# A nanobody against a phosphopantetheine-binding protein

The target is a phosphopantetheine-binding protein from Enterobacterales.

Target sequence: MSNNLEQHVKTVISSCLVGREHALDNEALLVDQLFIDSLELVDIIISLNDVFGIEISGDEIIGLNTVGDLCLAVERQLAANGVI

Starting nanobody, numbered sequentially along the chain: QVQLVESGGGLVQAGGSLRLSCAASGYTSSIKYMGWFRQAPGKEREGVAAMVLLVGAELYADSVKGRFTISRDKGKNTVYLQMDSLKPEDTATYYCAAGTRSEYGVLSMQWGQGTQVTVSS

Predicted starting complex, target first:
Amino acid sequence: MSNNLEQHVKTVISSCLVGREHALDNEALLVDQLFIDSLELVDIIISLNDVFGIEISGDEIIGLNTVGDLCLAVERQLAANGVI
Amino acid sequence: QVQLVESGGGLVQAGGSLRLSCAASGYTSSIKYMGWFRQAPGKEREGVAAMVLLVGAELYADSVKGRFTISRDKGKNTVYLQMDSLKPEDTATYYCAAGTRSEYGVLSMQWGQGTQVTVSS
Repeated sequence: MSNNLEQHVKTVISSCLVGREHALDNEALLVDQLFIDSLELVDIIISLNDVFGIEISGDEIIGLNTVGDLCLAVERQLAANGVI
Repeated sequence: QVQLVESGGGLVQAGGSLRLSCAASGYTSSIKYMGWFRQAPGKEREGVAAMVLLVGAELYADSVKGRFTISRDKGKNTVYLQMDSLKPEDTATYYCAAGTRSEYGVLSMQWGQGTQVTVSS
């Protein structure tokens, strides 16, 4: 696994969080620490799907609690496509 | 529809180098990532390296990390695979592939014809 996939995922997440300067540690809680609401989370998922050419499903969205969960979701989809 | 044309395969001695290229044409605005897969006789096809074009993320299989480098032409839909320190176990047919998303959101993979890489000991 490339060391820089996580960093690129975090760059996309950060671009969706205008005016926020929180560090995007893998352990950061999307709702309780980053204050991401449901519409913002959908926008993040749409951006990740578009950038990486993947499809994180609605069922997966429910299980996403941390920044690290988003990174792993992208990784799982790339692996499912055989890319890595 | 996207068309992919590979070149650069051949026969090389162990420890040598080869450079593969893949030029994409057609509906290239649909391409989200380009990369290289390989398949040796009797084995399953495996991913080797890929680049996510919008952000430039580079992905490598563990077996090639540090020896292979994926790159692209600035402003073009051409990717390259620089293969250094080649080993006999790298012998395979190498396929260029593109992950695409249609205007209707449908994901698919487009494949080149393949180019043979043979590494002799």

All structures and effects on binding described here are computed, and none has been tested by experiment.

## CDR2 and the target's first helix

Trial 1 makes two CDR2 substitutions, L54A and A57L, and is favored by the calculation. A57 reached only target H8, whereas leucine also lies against N4 and L5. Shortening L54 nearly removes its contact with target V51. The binder's V55 gains a backbone hydrogen bond to target H8, while its K32 loses one to the D50 backbone and its L59 leaves L5. Fuller coverage of the helix plausibly outweighs these losses, though the substitutions are not tested separately. Both enter the running best.

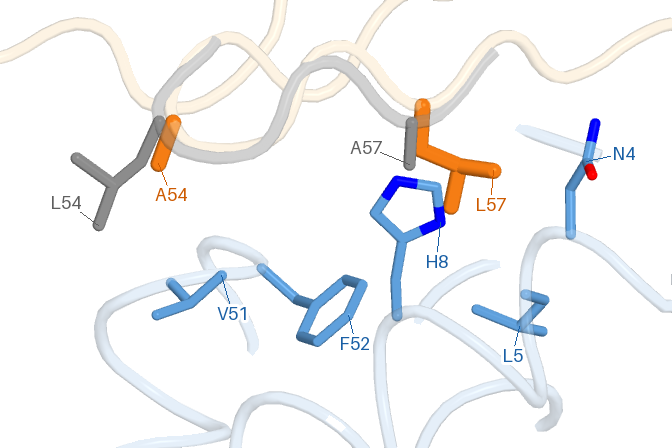
A57L and L54A near target N4, L5, H8, V51 and F52, with old side chains gray, new ones orange and target residues blue. The close-ups each come from a single predicted structure, whose polar contacts are dashed; the text follows the consensus of the predictions, so the two can differ.

Trial 2, S29D in CDR1 with M109L in CDR3, is computed to be unfavorable. Position 29 has no stable contact in either form, and both side chains at 109 only graze target N81. The contacts do not explain the result.

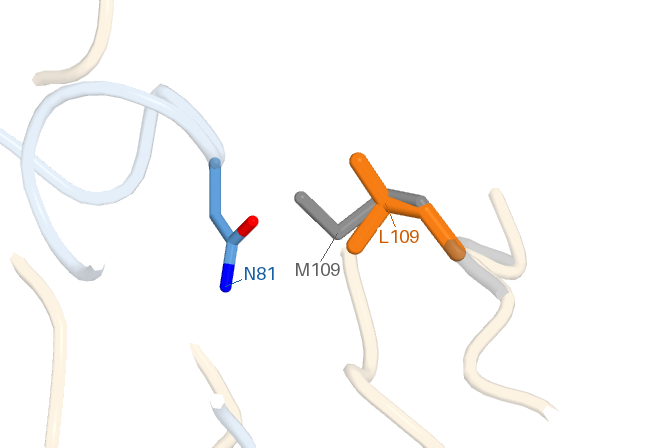
M109L beside target N81.

In trial 3, V55T and L57S are strongly disfavored by the calculation. The complex cannot be modeled with confidence, so the new contacts are unknown. V55 rested on target H8 and V51, and L57 on N4, L5 and H8. Putting hydroxyls at both positions probably leaves too little nonpolar surface against this patch.

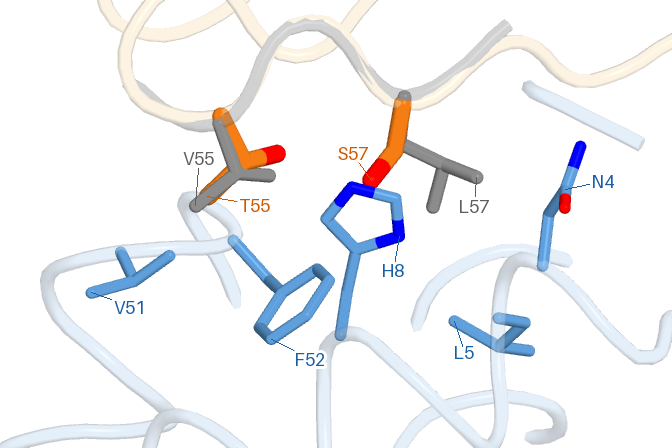
L57S and V55T laid onto the earlier design's pose, near target N4, L5, H8, V51 and F52.

## The helix face and the loop around target I54

Trial 4 pairs L57F with L107I in CDR3 and is computed to be strongly unfavorable. No reliable pose emerges. The original leucines sat against the target's first helix and its G53 and I54, respectively. Both replacements remain hydrophobic, which suggests that shape matters at one site or both.

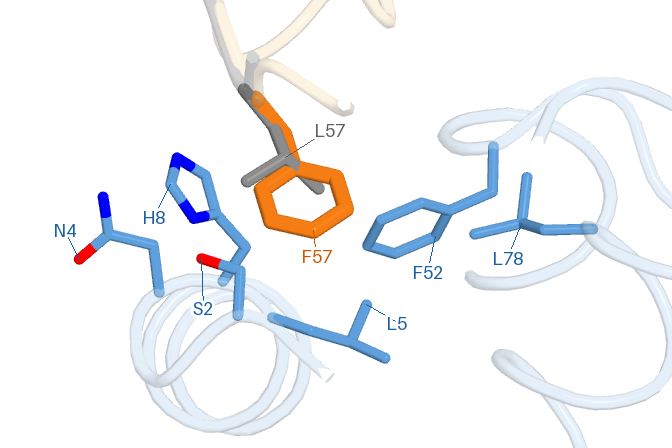
L57F near target N4, L5, H8 and F52.

L57K and R101Y, in trial 5, are also heavily disfavored, and the binder's placement is uncertain. The CDR3 arginine formed a salt bridge with target E55 and hydrogen bonds to the N49 and I54 backbone. Tyrosine cannot supply its charge, while lysine brings a charge to a site where leucine lay against target L5.

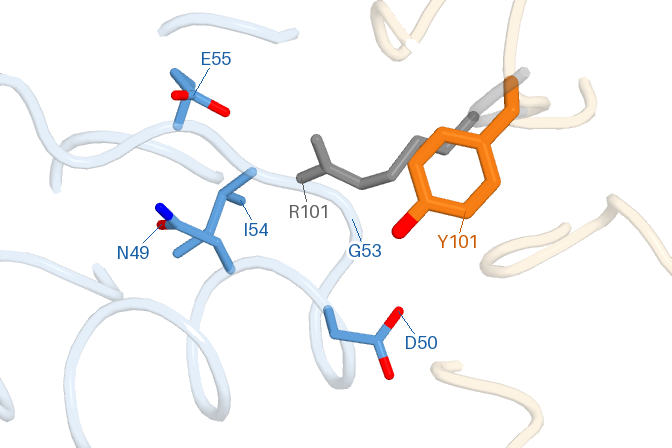
R101Y laid onto the earlier design's pose, near target N49, G53, I54 and E55.

For trial 6, L57F with L107K, the computed effect is very unfavorable. Again there is no dependable pose. Lysine may be a poor neighbor for target I54, but this trial shares L57F with trial 4, so the ring could account for both results.

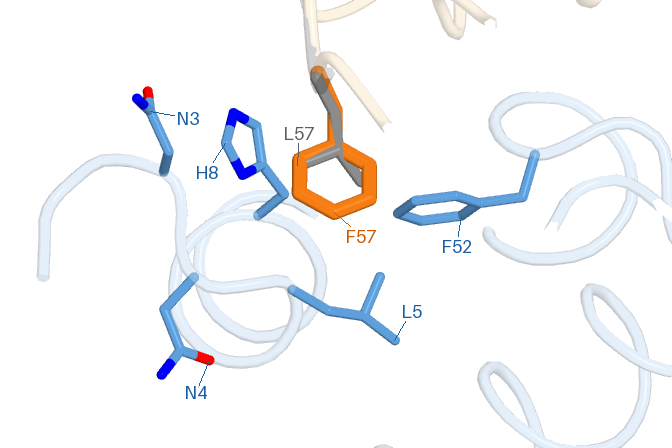
L57F near target N3, N4, L5, H8 and F52.

Trial 7 combines L57H with R101Y and is disfavored by the calculation. Histidine keeps the leucine's partners and adds hydrogen bonds to target H8 and the L5 backbone. Tyrosine rests on target G53 and bonds to its backbone, but the arginine's links to N49, I54 and E55 are gone. The binder's F37 also leaves target G82. The new hydrogen bonds apparently do not compensate. Since trial 5 differs only at position 57, histidine seems better tolerated there than lysine.

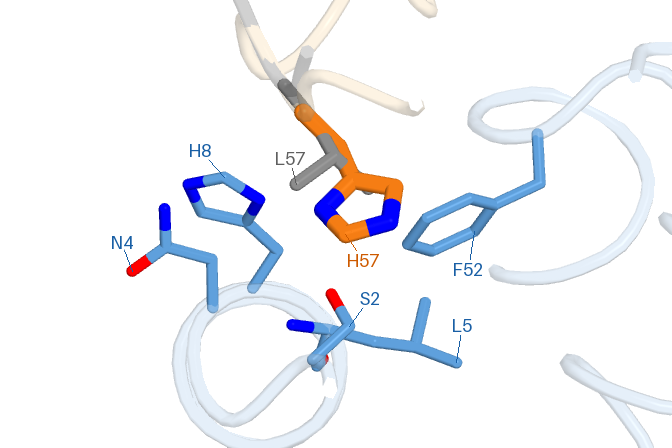
L57H near target N4, L5, H8 and F52.

## CDR1 and the target's C-terminal tail

Trial 8, Y33V in CDR1 with L57I, is computed to be highly unfavorable. The modeled arrangement is too uncertain to give contacts. Valine may fall short of target V83, which Y33 touched, and isoleucine, branching nearer the backbone, may fit the helix less well than leucine.

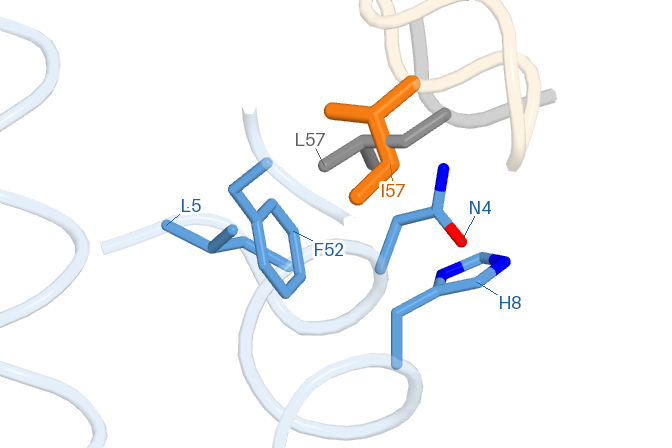
L57I near target N4, L5, H8 and F52.

The calculation favors trial 9, which introduces Y33Q and S102D. Glutamine retains the tyrosine's contact with target V83 and adds hydrogen bonds to the F52 and G53 backbone, polar groups that suit an amide. The binder's K32 recovers its bond to the target D50 backbone, although V55 loses its bond to H8 and R101 its bond to N49. CDR3 position 102 has no persistent contact before or after. Glutamine is thus the more visible explanation, but the aspartate may contribute. Both join the running best.

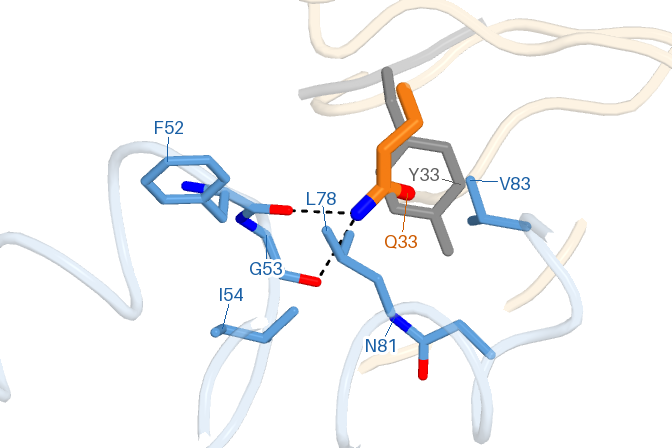
Y33Q among target F52, G53, I54, L78, N81 and V83.

Trial 10 tries Q33L with M109H, and the pair is computed to be unfavorable. Leucine cannot make the glutamine's hydrogen bonds and only brushes target F52, G53, L78 and V83. Histidine, like methionine, hardly reaches target N81. The likely cost is that position 33 gives up polar contacts without gaining firm packing.

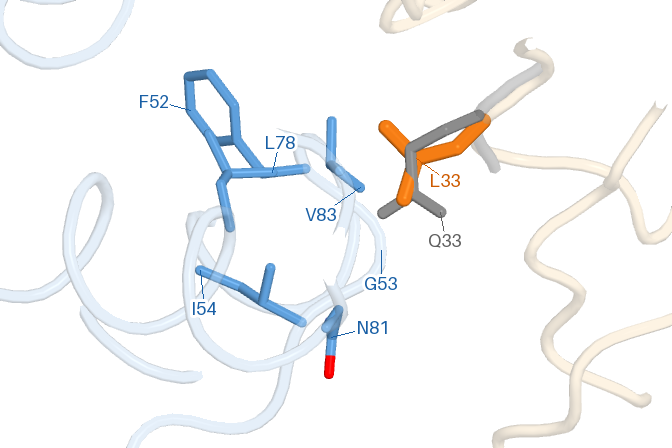
Q33L among target F52, G53, L78 and V83.

## Target E55 and the flanking hydrophobic contacts

In trial 11, L57H and R101H are disfavored by the calculation. H57 touches target L5 and H8 but loses N4. H101 keeps only target G53, giving up the arginine's contact with N49 and its salt bridge to E55, as might be expected of a shorter, mostly neutral side chain. The binder's L107 shifts from target I54 to E55.

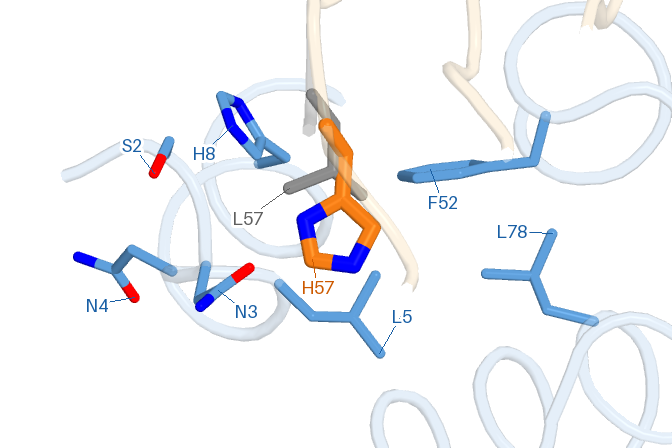
L57H near target N4, L5, H8 and F52.

Trial 12, L59D with L107A, is computed to be severely unfavorable and yields no trustworthy pose. L59, in CDR2, lay against target I84, and L107 against I54. A carboxylate beside one isoleucine and a mere methyl beside the other probably weaken both hydrophobic contacts.

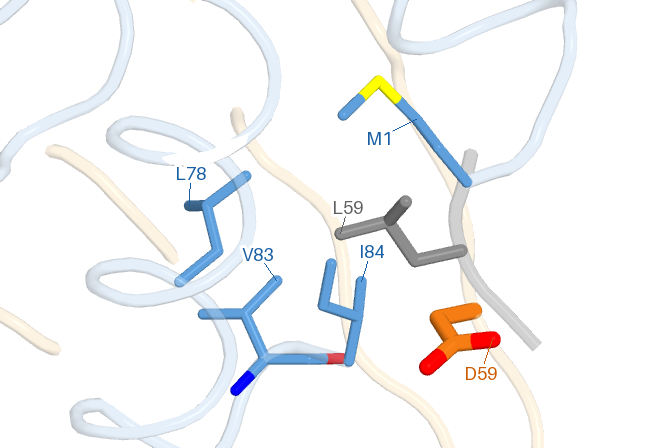
L59D near target L78, V83 and I84.

V55T and L107V make up trial 13, which the calculation disfavors. Threonine still touches target H8, and valine still touches I54. The losses appear elsewhere: the binder's R101 loses its salt bridge to target E55, Q33 leaves V83, and A54 leaves V51. Even conservative substitutions seem able to disturb how the loops sit.

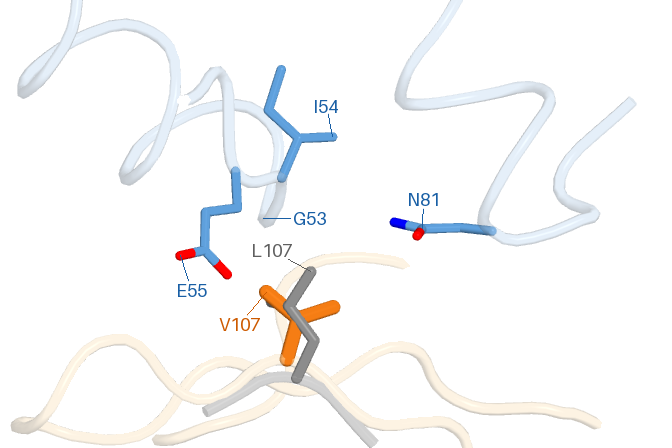
L107V near target G53, I54 and E55.

Trial 14 introduces L59F and R101F, with a strongly unfavorable computed effect. F59 spreads from target I84 onto L78 and V83. F101 lies against target N49, G53 and E55 but cannot form the salt bridge, and the binder's K32 loses its bond to the D50 backbone. Broader packing apparently does not make up for an uncharged ring beside the glutamate, though F59 may carry its own cost.

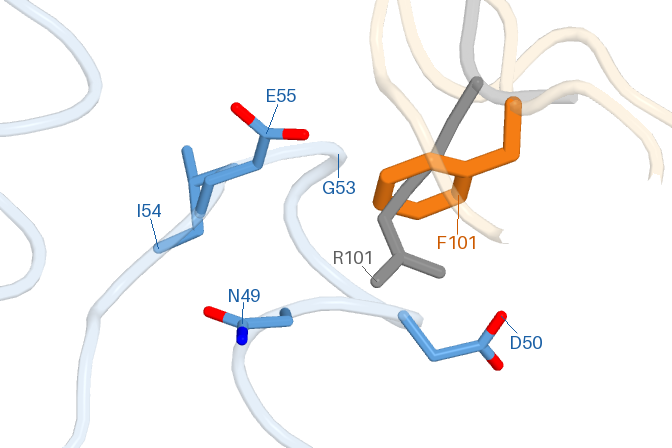
R101F near target N49, G53 and E55.

Trial 15, L59V with R101K, is computed to be unfavorable. Valine keeps target I84 and adds V83. Lysine preserves the salt bridge to target E55 but loses the arginine's contacts with N49 and G53. Arginine's broad guanidinium group may therefore matter beyond its charge, although the valine could also be responsible.

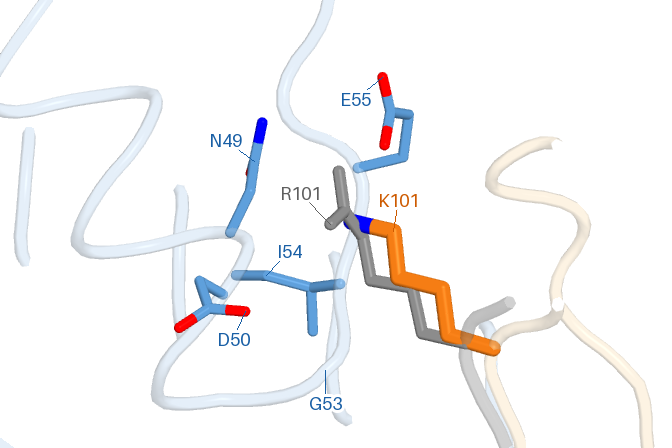
R101K near target N49, G53 and E55.

The calculation strongly disfavors L57R with L107F in trial 16. Without a credible pose, the cause can only be inferred. Arginine puts a long, charged side chain where leucine met target N4, L5 and H8, and phenylalanine may crowd the site beside I54.

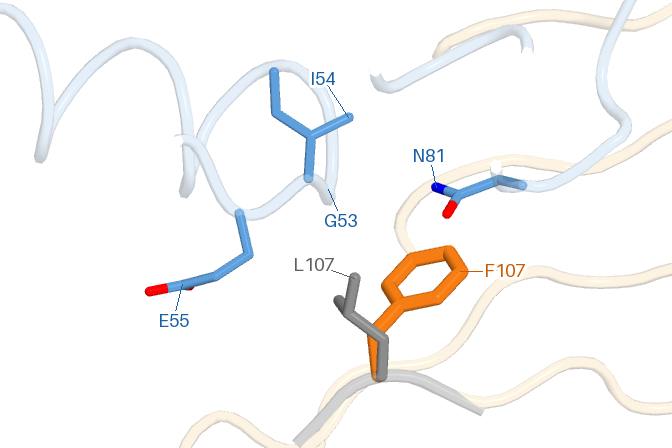
L107F laid onto the earlier design's pose, near target G53, I54, E55 and N81.

## Around target N81 and V83

Trial 17, Q33W with G99M in CDR3, is favored by the calculation. Tryptophan keeps the contact with target V83 but gives up the glutamine's hydrogen bonds to F52 and G53. Methionine reaches target N81, where glycine made no lasting contact. The binder's R101 regains its bond to the target N49 backbone and L107 returns to G53, while K32 loses its bond to the D50 backbone. Added bulk against the target's C-terminal end may explain the gain, but neither substitution is isolated. Both are carried forward.

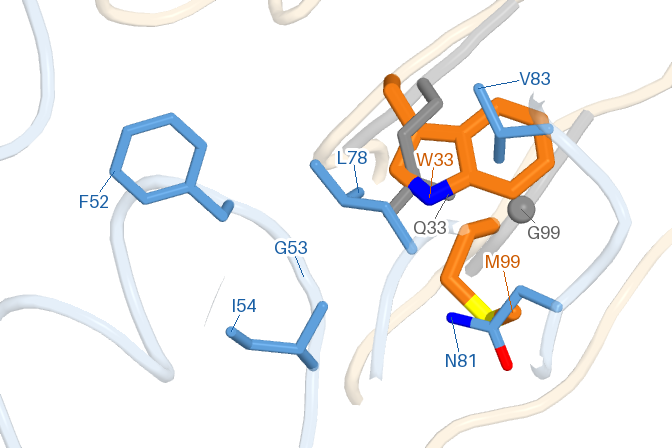
Q33W and G99M among target F52, G53, L78, N81 and V83.

## What the target wants from a binder

The best design overall comes from trial 17 and carries Y33W, L54A, A57L, G99M and S102D. It is computed to be far more favorable than the start, and its interface is modeled with confidence.

Final sequence: QVQLVESGGGLVQAGGSLRLSCAASGYTSSIKWMGWFRQAPGKEREGVAAMVLAVGLELYADSVKGRFTISRDKGKNTVYLQMDSLKPEDTATYYCAAMTRDEYGVLSMQWGQGTQVTVSS

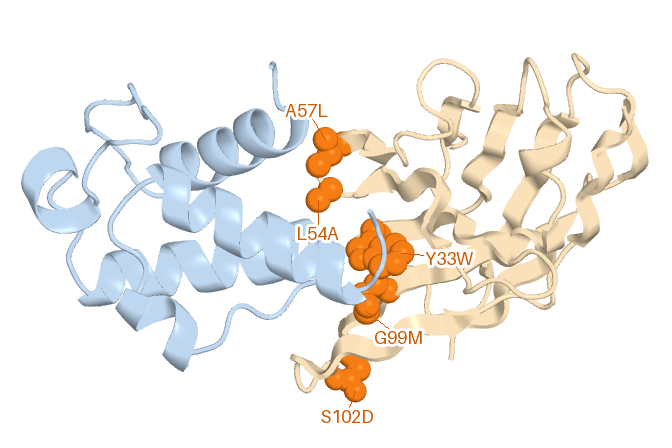
The final complex, with the target pale blue, the binder pale orange and side chains that differ from the start as orange spheres.

The predictions favor nonpolar CDR2 side chains over the target's helices and tail: V52 on target F52, V55 on H8 and V51, L57 on N4, L5 and H8, and L59 on V83 and I84. Beside the target's acidic residues they favor positive charge, with K32 pairing with D50 and R101 with E55, the arginine also bonding to the nearby backbone. Leucine suits binder position 107, against target G53 and I54.

At the target's C-terminal end, the favored arrangement has W33 on V83, M99 on N81 and framework F37 on G82. Glutamine, bonding to the target backbone, is an alternative at 33, whereas valine and leucine appear only in disfavored designs.

The predictions argue against replacing L57, R101 or L107, even with close relatives, and against polar or charged groups at 55 and 59. Because the substitutions came in pairs, these preferences are firmest where a position was varied repeatedly.